Designing a nanobody against a HEAT repeat domain-containing protein from Cyanophyceae

Target sequence: MTETKYYQQDTDLWHQLIDREKAYLEIRQNFLNSCQSKVELIRKALQNPTERGAALQILNYLTLEERQSLFDELIKLASVGHSDIELVHSAILSFDKIWLLDNIENHAESLLKKGTDEEYRRLLELYIQIDDGLTQRLVMKALQQKDPEIQEAGEDFENYLKTKRENLM

Starting nanobody, numbered sequentially along the chain: QGQLVESGGGLVQPGGSLRLSCADAGDTFSGYTYAWYRQAPGKERELVARINTDGSTDYADFVKGRFTISRDNAKSTLYLQMNSLKPEDTAMYYCARIYYRFVNKVYWGQGTRVTVSA

All structures and binding outcomes here were computed predictions, not laboratory measurements.

1. Here is what Y99->L in CDR3 did to this binder: it lowered predicted affinity. The tyrosine had rested against target R121, and with leucine the complex could not be modelled reliably. The starting sequence remained the current lead.

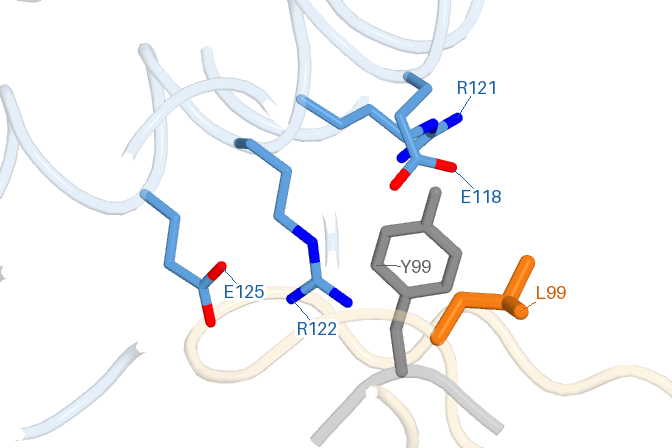
Y99->L near target E118, R121, R122 and E125, with the old side chain gray, the new one orange and target residues blue. These views use one predicted model apiece and draw its polar contacts as dashes; the text follows the consensus of the predictions, so the two can differ.

2. The predicted affinity of the T53->I design, set against the current lead, came out about even. This CDR2 threonine had no stable contact, whereas the more hydrophobic isoleucine reached target S83. That brought no clear benefit here, and threonine stayed.

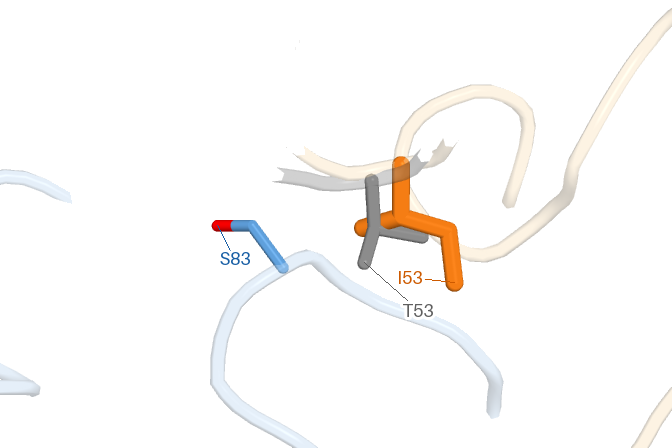
T53->I beside target S83.

3. The sequence containing R101->E was predicted to bind more loosely. In CDR3, arginine had hydrogen-bonded to target H89 and Q129 and leaned on E125. Glutamate gave no dependable binding mode, perhaps because E125 repelled its negative charge, and was dropped.

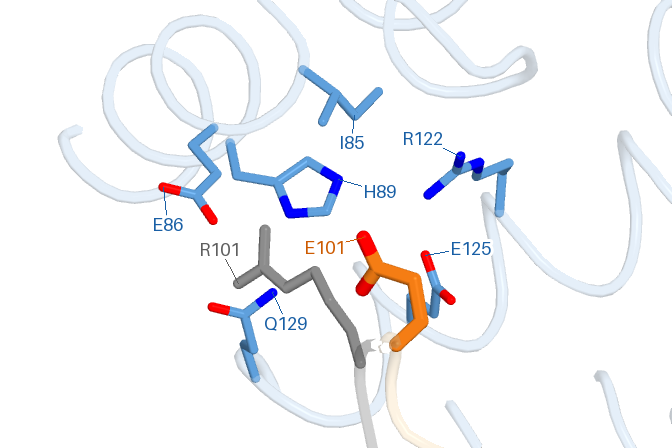
R101->E laid onto the earlier pose, with target I85, E86, H89, R122, E125 and Q129.

4. Here V103->M in CDR3 lowered predicted binding. Valine had nestled against target D156, F157 and Y160, while methionine left the binder's placement uncertain. A long, flexible chain may have fitted this partly aromatic patch less well, and valine was retained.

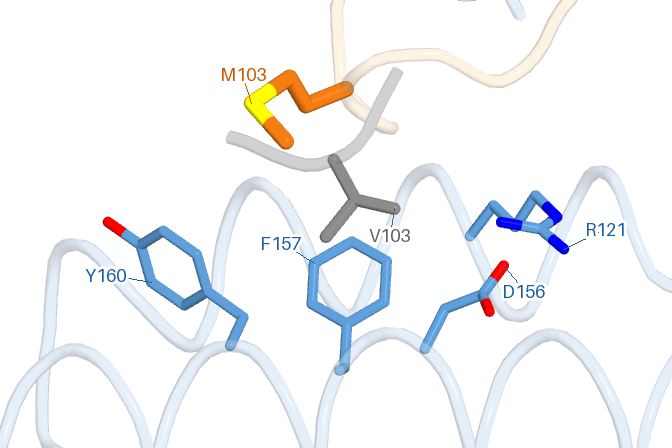
V103->M laid onto the earlier pose, with target R121, D156, F157 and Y160.

5. The effect of R101->D on this binder was to lower predicted affinity. Aspartate yielded no trustworthy complex and was discarded. It was plausibly too short to replace arginine's hydrogen bonds to target H89 and Q129, and it shared the charge of target E125.

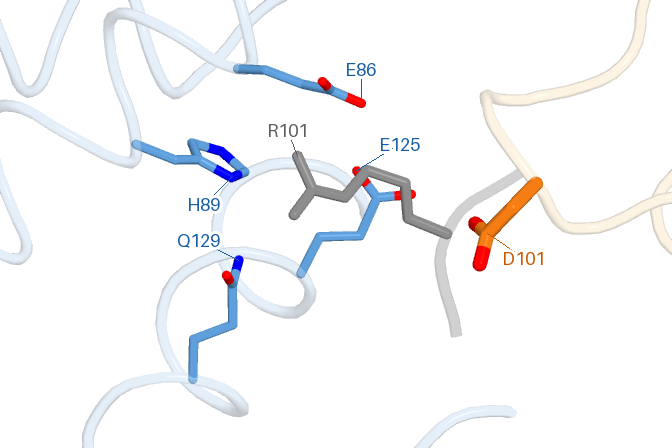
R101->D laid onto the earlier pose, with target E86, H89, E125 and Q129.

6. The computed affinity of the Y107->R design came out roughly level with the current lead. At the end of CDR3, a hydrogen bond to target D117 gave way to salt bridges with D117 and E149. Binder K105 also gained packing against target E152 and a salt bridge to D156. The new arginine sat near target R121, however, and repulsion may have offset these gains. Tyrosine was kept.

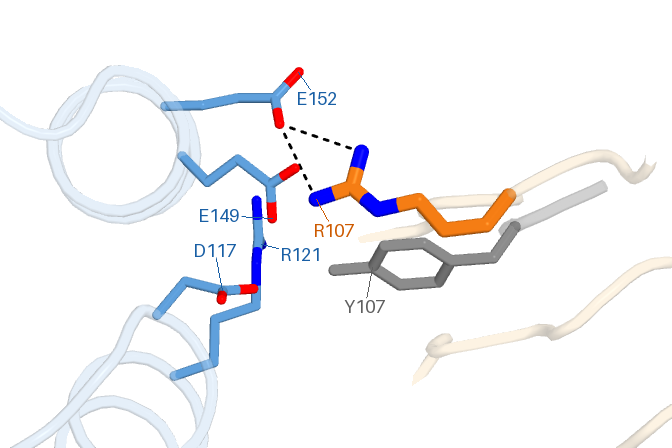
Y107->R with target D117, R121, E149 and E152.

7. The sequence containing R101->Q bound more loosely in the prediction and was set aside. Glutamine can form hydrogen bonds and carries no charge, yet it too produced no convincing complex. Repulsion alone therefore could not explain all three losses here; arginine's reach or positive charge near target E125 probably mattered.

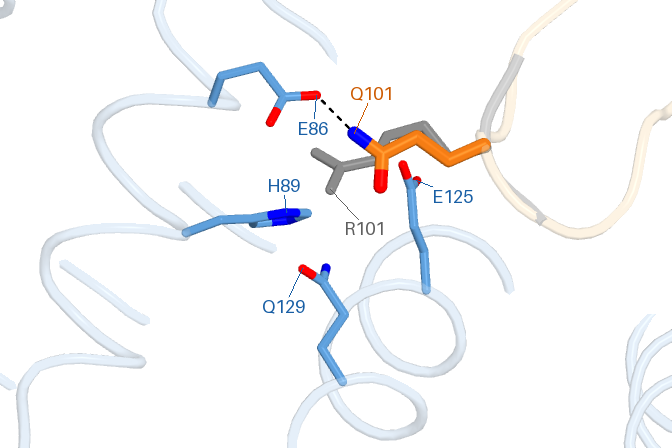
R101->Q with target E86, H89, E125 and Q129.

8. Here G31->W in CDR1 reduced modelled binding. Glycine had only grazed target S83, and with tryptophan no clear binding arrangement emerged. The loop may have lacked room for a large ring or needed glycine's backbone freedom. Glycine stayed.

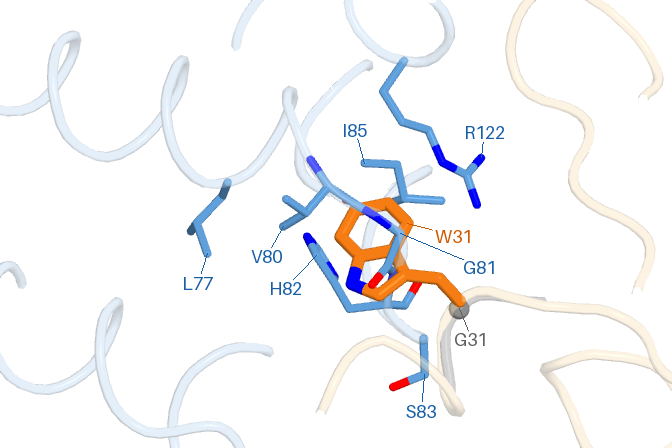
G31->W laid onto the earlier pose, with target L77, V80, G81, H82, S83, I85 and R122.

9. What Y100->G did to this binder was raise its predicted affinity. This CDR3 tyrosine had made no consistent contact, and glycine merely brushed target R122 and E125. The larger changes lay nearby: binder R101 traded its packing on target E125 for a backbone hydrogen bond to it, and binder Y32 settled against target E118. Removing the ring may have let the loop turn its backbone toward the target. This design became the current lead.

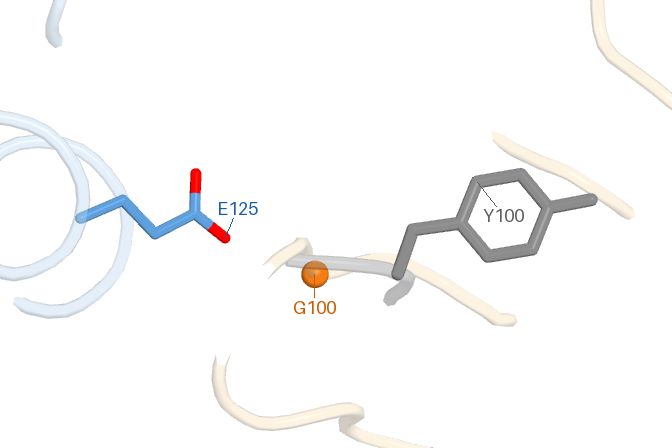
Y100->G beside target E125.

10. The predicted affinity of the K105->R design fell behind that of the current lead. The CDR3 lysine had lain against target R121, despite their like charges, while forming salt bridges with target E149 and E152. Arginine preserved the charge but left the complex uncertain, possibly because its broader tip fitted poorly beside R121. Lysine was retained.

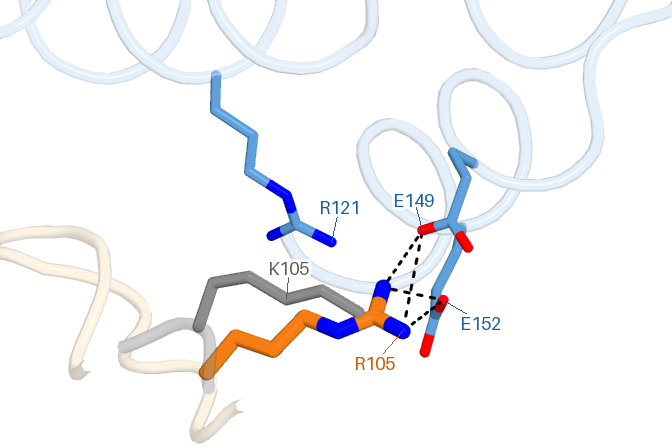
K105->R with target R121, E149 and E152.

11. The sequence containing T53->I, now alongside G100, was predicted to bind more tightly. As in design 2, isoleucine met target S83 where threonine had made no lasting contact. That contact did not explain the different outcome, although the altered CDR3 may have made it more useful. The current lead now carried I53 and G100.

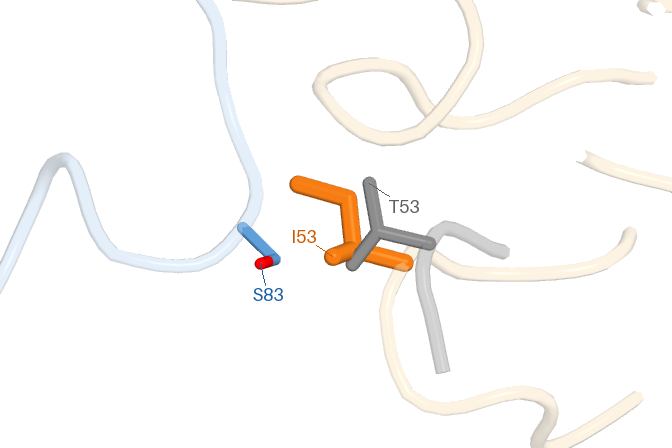
T53->I beside target S83.

12. Here V103->Y sharply lowered predicted binding and was not kept. Valine had fitted against target D156, F157 and Y160, but the tyrosine design could not be placed with confidence. As with methionine, the larger side chain may have crowded the patch, even though the target offered aromatic partners.

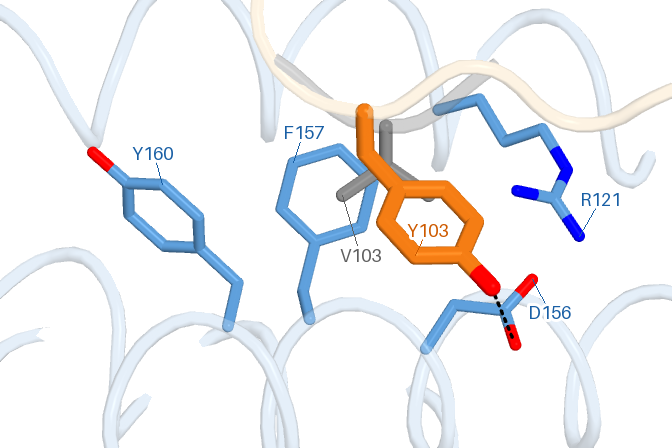
V103->Y with target R121, D156, F157 and Y160.

13. The effect of Y99->W was a drop in predicted affinity. Tryptophan lay against target E118, R121 and R122 just as tyrosine had, but binder Y32 lost its packing on E118. The wider ring may have disturbed this neighbouring CDR1 contact. The current lead stood.

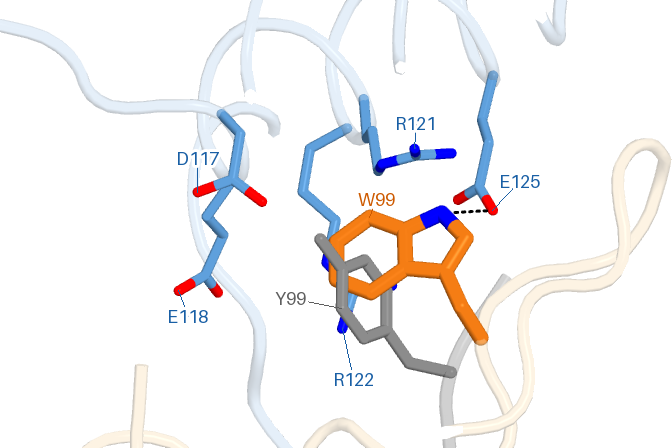
Y99->W with target D117, E118, R121, R122 and E125.

14. The modelled affinity of the Y99->R design came out behind the current lead. Arginine formed salt bridges with target D117 and E118, but of tyrosine's packing partners it kept only the like-charged R121. Binder Y32 again lost its packing on target E118. Repulsion and poorer packing apparently outweighed the salt bridges, and the substitution was dropped.

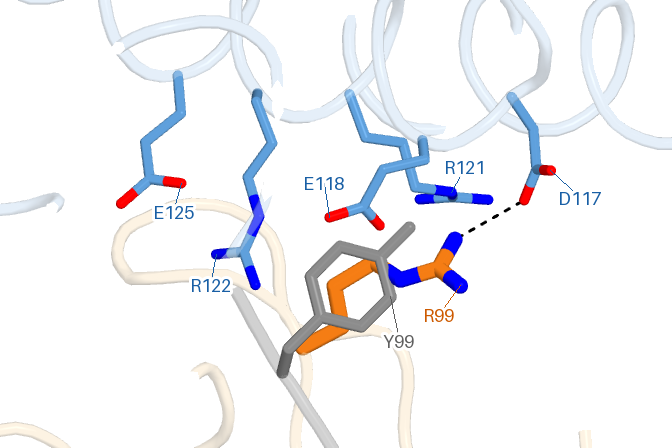
Y99->R with target D117, E118, R121, R122 and E125.

15. The sequence containing Y99->L, now with I53 and G100, was predicted to bind more tightly. Leucine kept tyrosine's contact with target R121 and R122, whose side chains have nonpolar stems, but no longer lay against E118. Binder S30 gained packing on target S83, and the backbone of binder F102 hydrogen-bonded to target E125.

There were apparent costs too: binder Y32 lost its packing on target E118, binder R101 lost its hydrogen bond to target Q129, and binder D54 approached the like-charged target E86. Since the same substitution had fared worse in design 1, its benefit seemed to depend on G100, I53 or both. This design became the current lead.

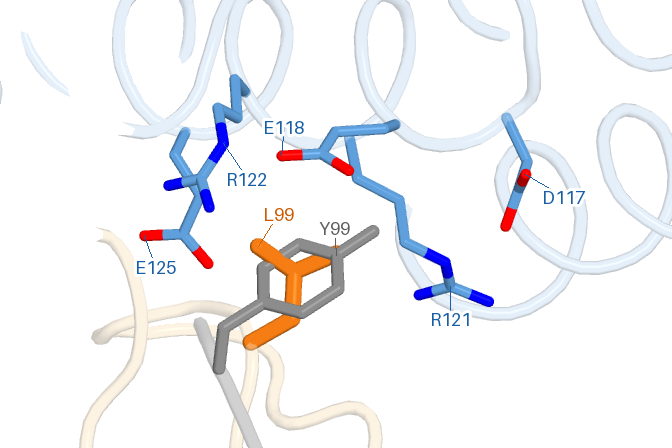
Y99->L with target D117, E118, R121, R122 and E125.

16. Here V103->G greatly weakened predicted binding. Glycine kept the backbone hydrogen bond to target E125 and added one to R121, but valine's packing on target D156, F157 and Y160 vanished. Backbone bonding seemingly could not make up for an empty patch, so valine stayed.

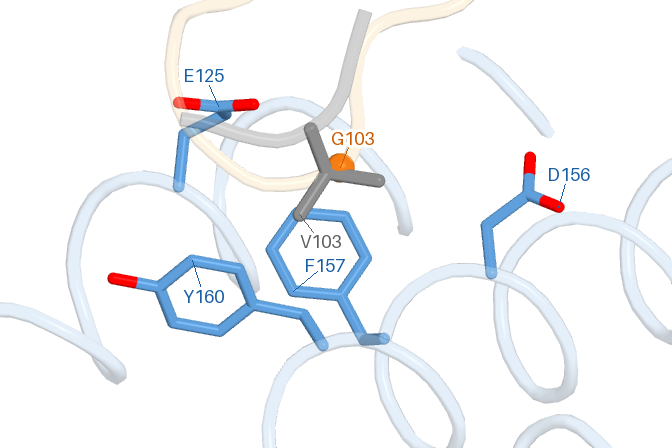
V103->G with target E125, D156, F157 and Y160.

17. What Y107->W did to this binder was lower its predicted affinity steeply. Tyrosine only skimmed target D117 in the current lead, yet tryptophan gave no reliable complex and was not adopted. So slight a contact did not explain so large a loss.

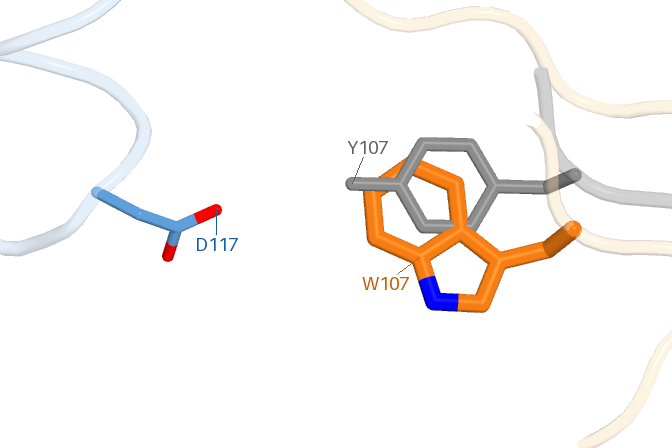
Y107->W beside target D117.

The best overall was design 15, combining T53->I, Y99->L and Y100->G. It was predicted to bind far better than the start, with moderate confidence in its modelled interface.

Final sequence: QGQLVESGGGLVQPGGSLRLSCADAGDTFSGYTYAWYRQAPGKERELVARINIDGSTDYADFVKGRFTISRDNAKSTLYLQMNSLKPEDTAMYYCARILGRFVNKVYWGQGTRVTVSA

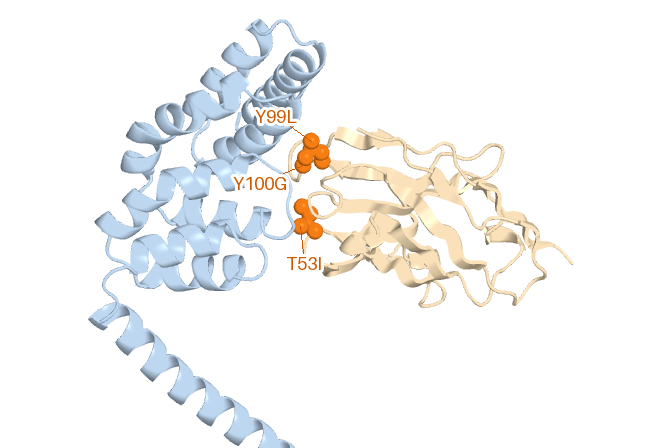
The whole final complex, with the target pale blue, the binder pale orange and side chains that differ from the start as orange spheres.

The predictions favored an interface carried mainly by CDR3. The backbones of binder R101, F102 and V103 hydrogen-bonded to target E125, probably helped by glycine at 100. The aromatic F102 lay against target E125, I128, Q129 and Y160, while compact, hydrophobic V103 covered target D156, F157 and Y160. Arginine was preferred at binder position 101, and lysine at 105, opposite target E152. Leucine at 99 suited target R121 and R122 once I53 and G100 were present. In the other loops, binder S30 and I53 met target S83, the G31 backbone bonded to target R122, and Y32 bonded to target E118.

The predictions disfavored acidic residues or glutamine at binder position 101, larger side chains or glycine at 103, arginine at 99 or 105, and tryptophan at 31, 99 or 107. Overall, they favored close fit and backbone hydrogen bonding to target E125 over added bulk or extra salt bridges.